Mutational Analysis of a Minibinder Designed Against Thioredoxin

The target was thioredoxin, with the sequence: MQFDVVTCPNCGKRNRVHAVADGKPRCGQCHHWLPWIVDAGDQDYAEVVEKAGVPVLVDLWATWCGPCRMVSPALEKLATERAGQLKLVKVDVDKAPATSQRFSVQAVPTLLVVDRGETVARQSGAAPVAALRSWLDQALAAHSSREG

The starting minibinder had the sequence: GEEEIFKNPKVLKAIDEMLRKEGFEEEERKEFLEYIKGFSFKELKKFLKNFSFLPDSFLEEVRRVVKKILQ

Predicted starting complex, target first:
Amino acid sequence: MQFDVVTCPNCGKRNRVHAVADGKPRCGQCHHWLPWIVDAGDQDYAEVVEKAGVPVLVDLWATWCGPCRMVSPALEKLATERAGQLKLVKVDVDKAPATSQRFSVQAVPTLLVVDRGETVARQSGAAPVAALRSWLDQALAAHSSREG
Amino acid sequence: GEEEIFKNPKVLKAIDEMLRKEGFEEEERKEFLEYIKGFSFKELKKFLKNFSFLPDSFLEEVRRVVKKILQ
């Protein structure tokens, strides 16, 4: 089972954070919610992103992409601010060609908001954290008010 | 040469302020400034195409500021 090691922002304990889990990651020492930041690729995108029990911010990026490095601290800040409420999933487009093709990725970074398995917003290019926060919140608010 | 422009501390400070005005926070600005060290204006123009929130006039403003600092 795939996991990353995350240092708890509150107490400094290193925790295993799994790409897929029934619950949400919580620090084993201080019990604060942990930033949920994981990778996904072609083999597990549906499980990691589309079946997630919380909204997902997807970062479609590449190692050669300088602007991807600029946006990374903004995305990690959002994941930290929204611990317990948001999952950040990073997808390397060079290692996930089927996912890249599926979303017609023509530029990196490309950011997706996925809520309840549905891609509800898309943005290409780097942006300041305040703009990303606004965009994320507007997308989720619009989607949460919809009824069948 | 042109590759020294974006290593100049006064130029970098001016660009930092421009980015702050556009809403970028400190860590974002640090990554931006570090990445553009050694760029030409042509390379900076290509790089800026990857930013969805910067006004089209941003590059022209950089040119004006650089000219003023280096005159």
């Amino acid at each position: 089972m795939q996991f990353d090691v995350v240092t708890c922002p509150n107490c400094g304990k290193r925790n295993r954070v799994h790409a897929v889990a029934d619950g949400k990651p919580r620090c084993g020492q201080c019990h604060h919610w942990l930033p949920w930041i994981v990778d996904a690729g072609d083999q597990d995108y549906a499980e990691v992103v589309e079946k997630a029990g919380v909204p997902v911010l997807v970062d479609l990026w590449a190692t050669w992409c300088g602007p991807c490095r600029m946006v990374s601290p903004a995305l990690e800040k959002l994941a930290t601010e929204r611990a317990g409420q948001l999952k950040l999933v990073k997808v390397d487009v060079d290692k996930a060609p089927a996912t890249s093709q599926r979303f017609s990725v023509q530029a990196v970074p490309t950011l997706l908001v996925v809520d309840r398995g549905e891609t509800v917003a898309r943005q290409s290019g780097a942006a300041p954290v305040a703009a990303l926060r606004s965009w994320l919140d507007q997308a989720l608010a619009a989607h949460s008010s919809r009824e069948g | 040469g042109e590759e020294e422009i974006f290593k100049n501390p006064k130029v970098l400070k001016a660009i930092d302020e421009m980015l702050r005005k556009e809403g970028f926070e400190e860590e974002e600005r640090k990554e931006f400034l570090e990445y553009i060290k050694g760029f030409s204006f042509k390379e900076l123009k290509k790089f800026l195409k990857n930013f969805s929130f910067l006004p089209d006039s941003f590059l022209e403003e950089v040119r004006r500021v650089v000219k003023k600092i280096l005159q």

All structures and changes in binding described here were computed rather than measured.

1. Engineered into the starting design, valine in place of Phe24 and methionine in place of Ser52 loosened predicted binding. Both positions lay in binder loops. Neither the starting design nor this candidate could be placed reliably on the target, so no contact explained the loss. The starting sequence remained the working design.

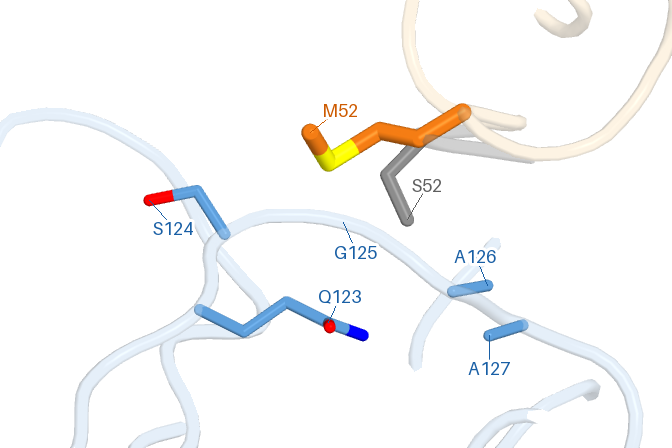
Methionine in place of Ser52 is shown near target residues Gln123 to Ala127, with the old side chain gray, the new one orange and the target's residues blue. Dashes in these pictures mark polar contacts in a single prediction; the text counts only contacts that most of the models share.

2. Computed for lysine in place of Glu28, binding was weaker. The mutation reversed a charge in the binder's third helix, but the binding mode remained uncertain and offered no structural explanation. Glu28 was retained.

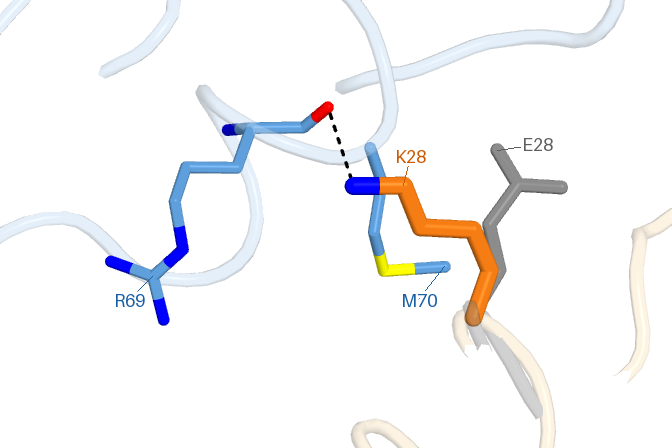
Lysine in place of Glu28 is shown near target Arg69 and Met70, with the old binder laid onto the new pose.

3. The predicted effect of lysine in place of Glu31, judged against the working design, was about neutral. This charge reversal, one turn further along the same helix, also left the binder without a dependable orientation and was not kept.

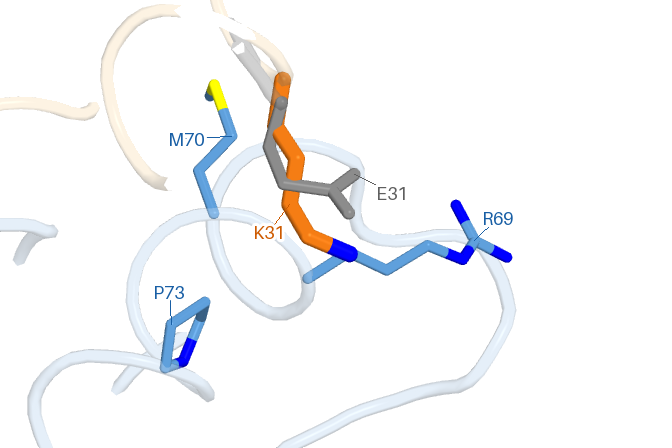
Lysine in place of Glu31 is shown with target Arg69, Met70 and Pro73.

4. Introduced into the working design, arginine in place of Glu28 loosened modelled binding and was discarded. The complex was again too uncertain to interpret, although the losses with both lysine and arginine suggested that positive charge was unwelcome at this position.

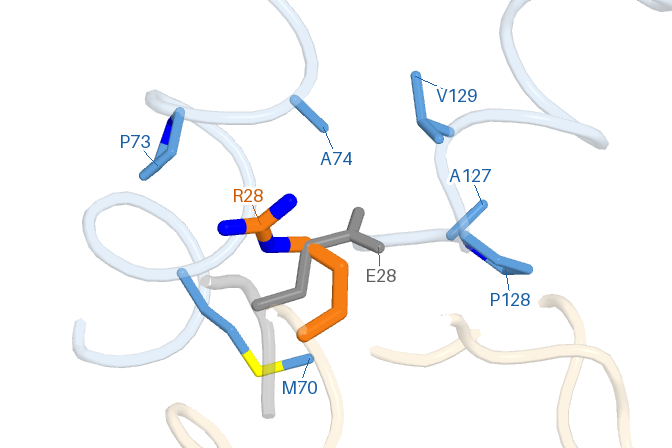
Arginine in place of Glu28 is shown with target Met70, Pro73, Pro128 and Val129.

5. For leucine in place of Glu31 together with glutamate in place of Tyr35, the computation gave tighter binding. The third helix now occupied a defined site: Leu31 rested on target Met70 and Pro73, while Glu35 touched target Gly66 and formed a salt bridge with Arg69. A nonpolar side chain thus met a nonpolar patch and an acid met a base, a plausible basis for the gain, though their contributions were not separated. Both mutations entered the working design.

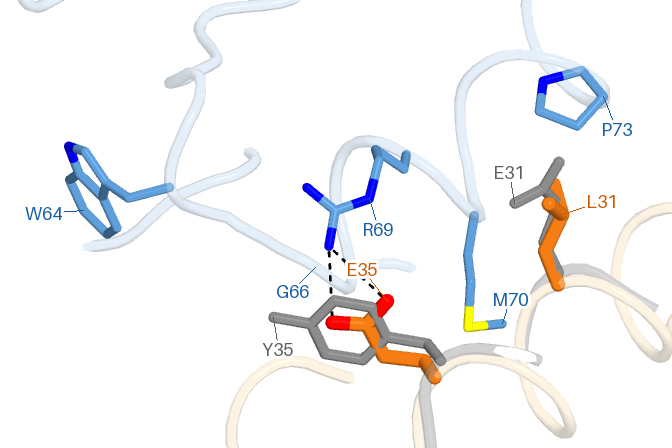
Leucine in place of Glu31 and glutamate in place of Tyr35 are shown with target Gly66, Arg69, Met70 and Pro73.

6. The effect of lysine in place of Phe53 was an improvement in predicted binding. In this binder loop, phenylalanine had contacted target Gln123, Ala127, Pro128 and Ala131. Lysine gave up Gln123 but kept the others, and binder Glu28 gained packing against target Val129. The methylene groups of lysine may have supplied enough nonpolar surface while leaving its charge solvated. Lys53 was carried forward.

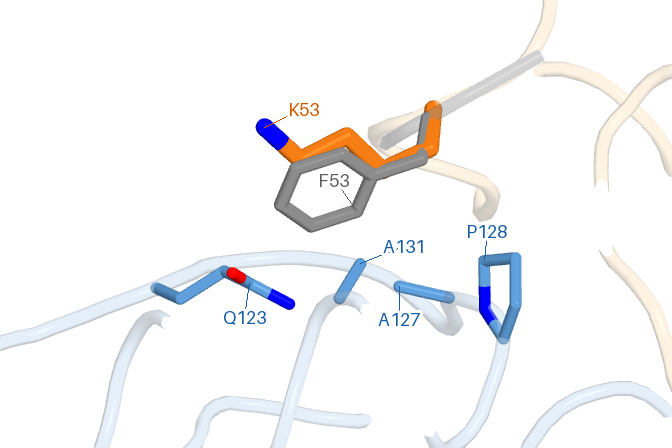
Lysine in place of Phe53 is shown with target Gln123, Ala127, Pro128 and Ala131.

7. Built into the working design, isoleucine in place of Glu25 and tryptophan in place of Phe47 greatly loosened predicted binding. Ile25, in a loop, still touched target Lys77 and Val129 but could not reproduce the glutamate's salt bridge to Lys77. Trp47, in the fourth helix, kept target Pro67 but lost Gly66. Binder Glu28 also shifted its packing from target Pro128 and Val129 to Met70. Either the missing charge or the bulkier ring could have been responsible, and neither mutation was retained.

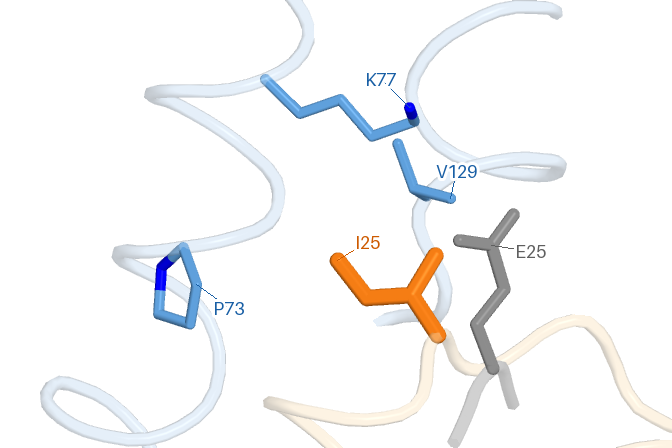
Isoleucine in place of Glu25 is shown with target Pro73, Lys77 and Val129.

8. Computed for lysine in place of Asn50, binding was weaker. This fourth-helix position kept its contact with target Pro67 and its main-chain hydrogen bond to Ala126, so local contacts did not explain the result. Binder Glu28, however, no longer lay against target Pro128 and Val129, which suggested an indirect effect on how the binder sat. The mutation was dropped.

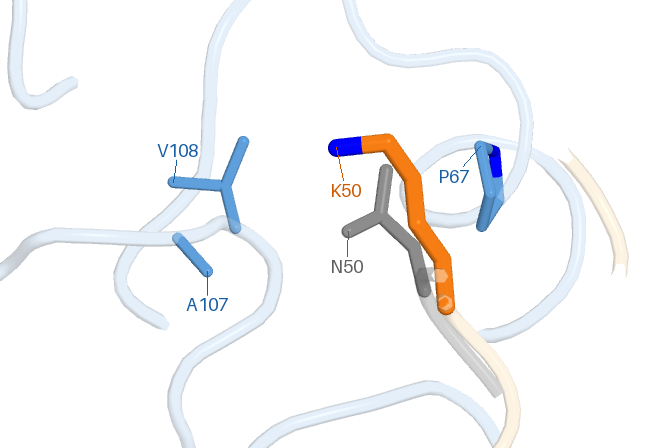
Lysine in place of Asn50 is shown with target Pro67, Ala107 and Val108.

9. The modelled effect of isoleucine in place of Phe47 was a reduction in binding. Phenylalanine had spanned target Gly66 and Pro67, whereas isoleucine reached only Pro67. Binder Glu28 also lost its packing on target Pro128 and Val129 and its hydrogen bond to the Val129 backbone. A flat ring probably covered the glycine and proline surface better than a short, β-branched side chain did. Phe47 stayed.

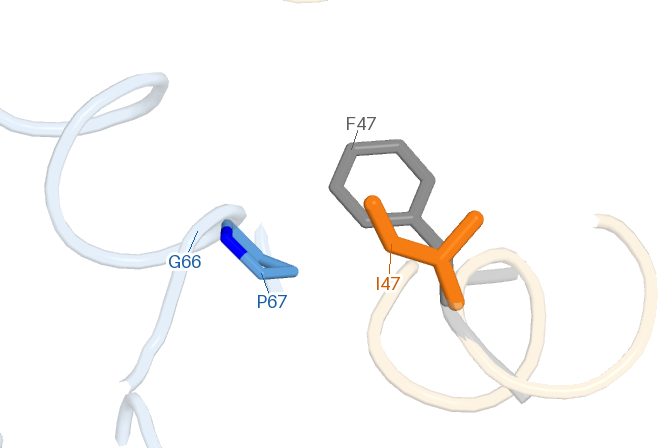
Isoleucine in place of Phe47 is shown with target Gly66 and Pro67.

10. Engineered together, aspartate in place of Glu22, isoleucine in place of Phe24 and tyrosine in place of Glu27 sharply loosened predicted binding, and no reliable complex remained. Glu22, in the second helix, had only grazed target Pro128, as Glu27, in the third, had grazed Pro73. Phe24 had nestled against target Met70, Ala127 and Pro128, making loss of its ring a likely but unproven cause. The candidate was set aside.

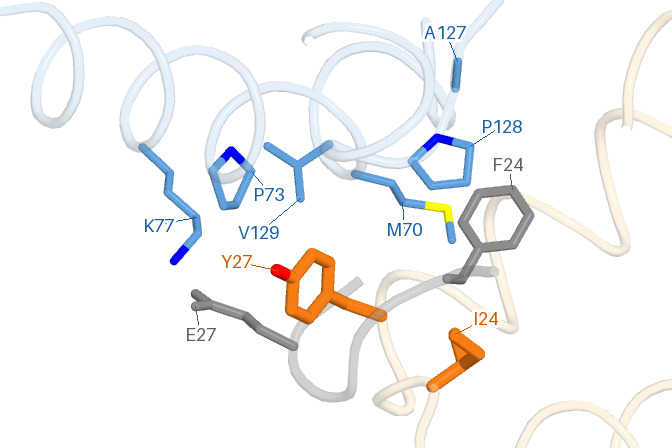
Isoleucine in place of Phe24 and tyrosine in place of Glu27 are shown with target Met70, Pro73, Ala127 and Pro128.

11. For isoleucine in place of Leu33, glycine in place of Asn50 and alanine in place of Val65, computed binding was much tighter. Positions 33 and 65, in the third and fifth helices, had no persistent contact with the target before or after. Gly50 lost the asparagine's packing against target Pro67 but preserved the main-chain hydrogen bond to Ala126. These contacts did not account for the gain. Glycine may have eased the backbone conformation at the end of its helix, or the other mutations may have adjusted the binder's internal packing. All three joined the working design.

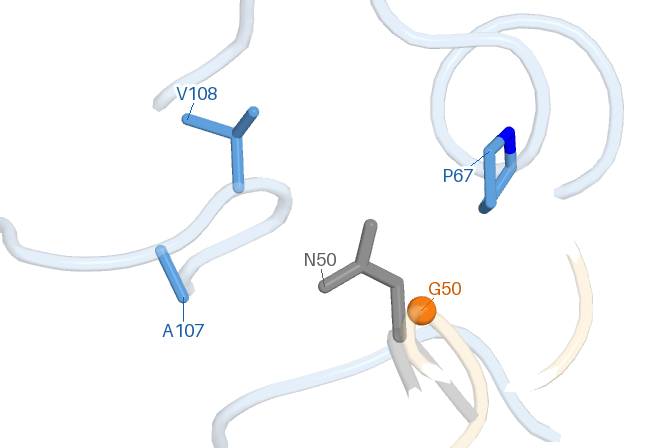
Glycine in place of Asn50 is shown with target Pro67, Ala107 and Val108.

12. Judged against this new working design, the predicted effect of aspartate in place of Glu4 and leucine in place of Met18 was essentially neutral. These conservative mutations lay in the first and second helices, where neither old nor new residues consistently met the target. They were not adopted.

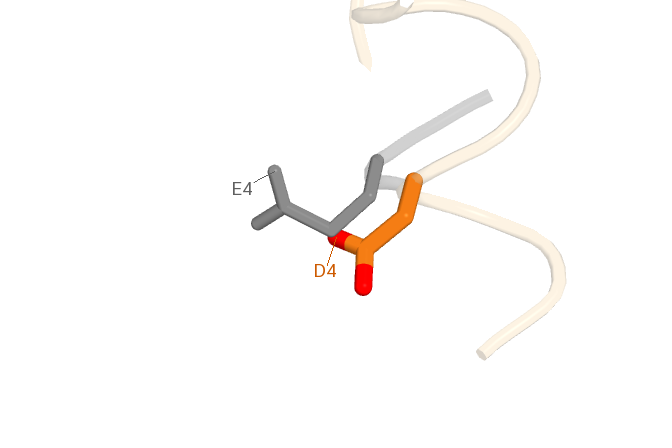
Aspartate in place of Glu4 is shown, with no target residue near enough to be drawn.

13. Introduced together, tyrosine in place of Glu25, leucine in place of Glu28 and glutamine in place of Glu35 greatly loosened modelled binding and left the binder's placement uncertain. Glu25 and Glu35 had formed salt bridges with target Lys77 and Arg69, respectively, and Glu28 had hydrogen-bonded to the backbone of target Val129. The carboxylates probably helped orient the binder, although their individual importance was unresolved. The glutamates were retained.

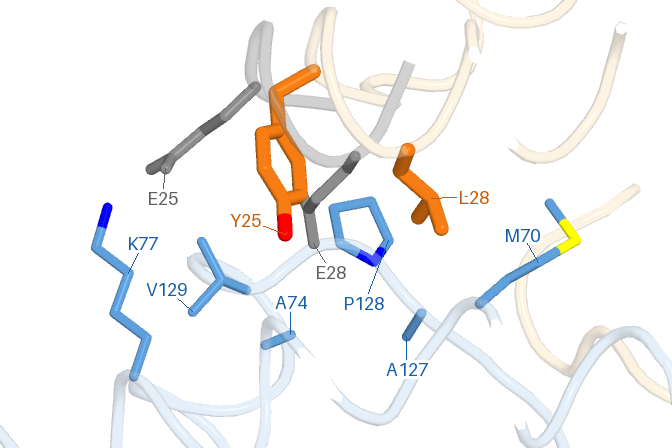
Tyrosine in place of Glu25 and leucine in place of Glu28 are shown with target Met70, Lys77, Pro128 and Val129.

14. Computed for aspartate in place of Glu25 and methionine in place of Glu35, binding was weaker. The shorter Asp25 maintained the salt bridge to target Lys77 but no longer reached Val129. Met35 lay against target Arg69 and Met70 without the former ion pair. Its nonpolar contact apparently failed to offset the combined losses, and the working design was unchanged.

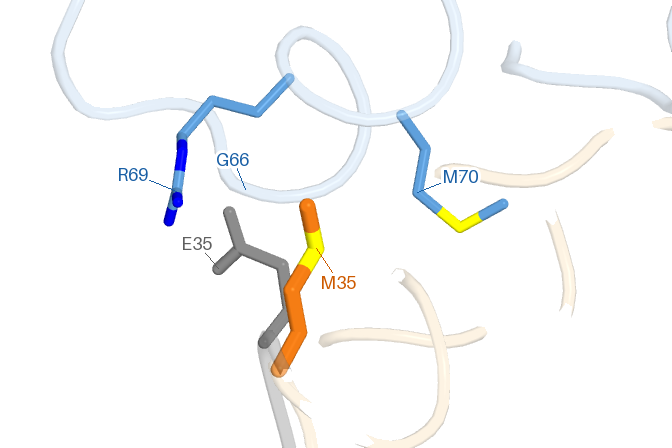
Methionine in place of Glu35 is shown with target Gly66, Arg69 and Met70.

15. The combined effect of methionine in place of Leu31, tyrosine in place of Phe47 and threonine in place of Ser52 on predicted binding was roughly neutral. Met31 still covered target Met70 and Pro73, and Tyr47 still covered Gly66 and Pro67. Thr52 kept target Gly125 and the main-chain hydrogen bond to Ala126, adding Gln123 but losing the serine's side-chain bond to the Ala126 backbone. Binder Phe32 lost contact with target Met70. Similar side chains thus seemed tolerated, though opposing effects could have cancelled. None was carried forward.

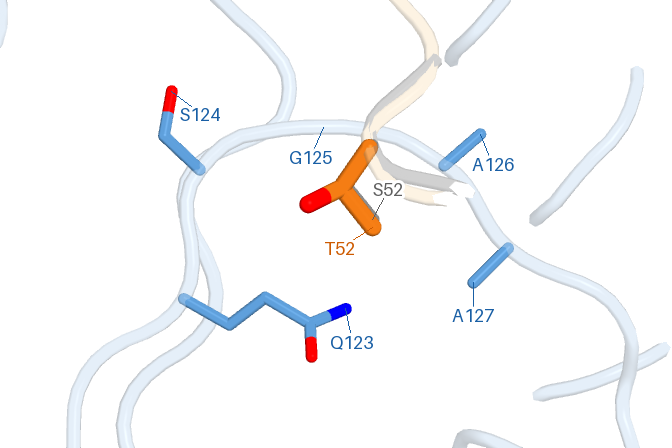
Threonine in place of Ser52 is shown with target residues Gln123 to Ala127.

16. Built into the working design, leucine in place of Phe47, methionine in place of Ser52 and isoleucine in place of Lys53 severely loosened predicted binding. Leu47 added target Met70 to Gly66 and Pro67, and Ile53 kept target Ala127 and Pro128. Met52 gained target Gln123 but lacked the hydroxyl that had bonded to Ala126. Elsewhere, binder Glu27 and Glu35 gained packing against target Pro73 and Met70, respectively, while Glu28 lost its packing against Pro128 and Val129. The added contacts seemingly could not replace those lost, and the candidate was discarded.

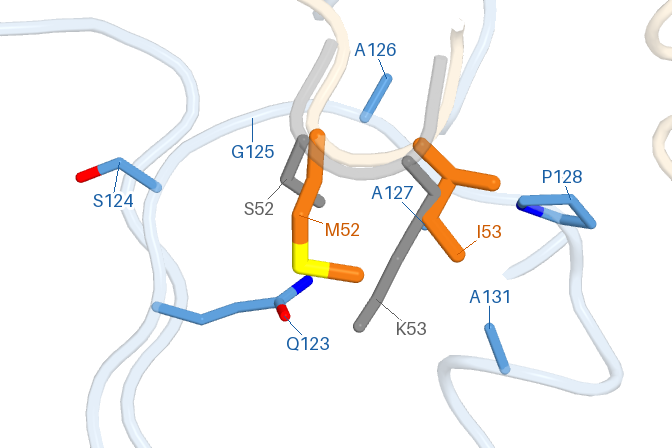
Methionine in place of Ser52 and isoleucine in place of Lys53 are shown with target residues Gln123 to Pro128 and Ala131.

The best design overall was candidate 11, which had accumulated Leu31, Ile33, Glu35, Gly50, Lys53 and Ala65. It had a confidently modelled interface and was predicted to bind far better than the starting design.

Its sequence was: GEEEIFKNPKVLKAIDEMLRKEGFEEEERKLFIEEIKGFSFKELKKFLKGFSKLPDSFLEEVRRAVKKILQ

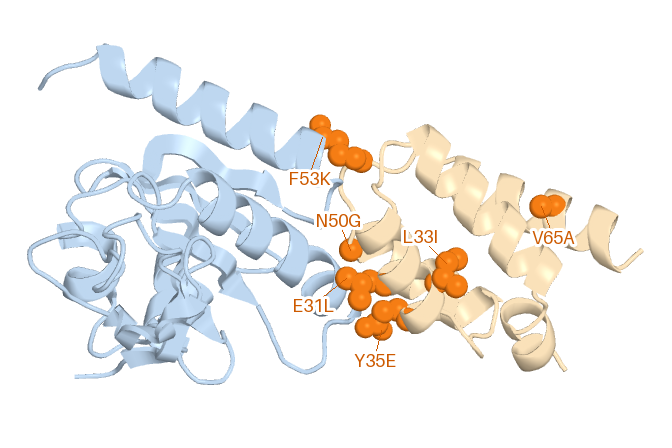
The final complex is shown with the target pale blue, the binder pale orange and the side chains that differ from the start as orange spheres.

Taken together, the predictions favored a nonpolar center flanked by acidic residues. Binder Phe24, Leu31, Phe32 and Phe51 gathered around target Met70, and methionine appeared acceptable at position 31. Over target Gly66 and Pro67, position 47 was best served by phenylalanine, or possibly tyrosine. At the edges, the models favored Glu25 and Glu35 opposite target Lys77 and Arg69, and Glu28 against target Pro128 and Val129. Along the target loop from Gly125 to Pro128, they favored main-chain hydrogen bonds from positions 50 and 52 to Ala126, a small hydroxyl-bearing residue at 52, and lysine over phenylalanine at 53. Gly50 was supported only in combination with Ile33 and Ala65.

The predictions argued against positive charge at position 28, lysine at 50 and isoleucine at 47, each tested alone. Combined mutations also cautioned against replacing Phe24, neutralizing the interfacial glutamates or placing methionine at 52. Several candidates with weaker predicted binding disturbed Glu28 without mutating it, so the models favored preserving its fit, along with the salt bridges and hydrogen bonds, over simply adding nonpolar contact.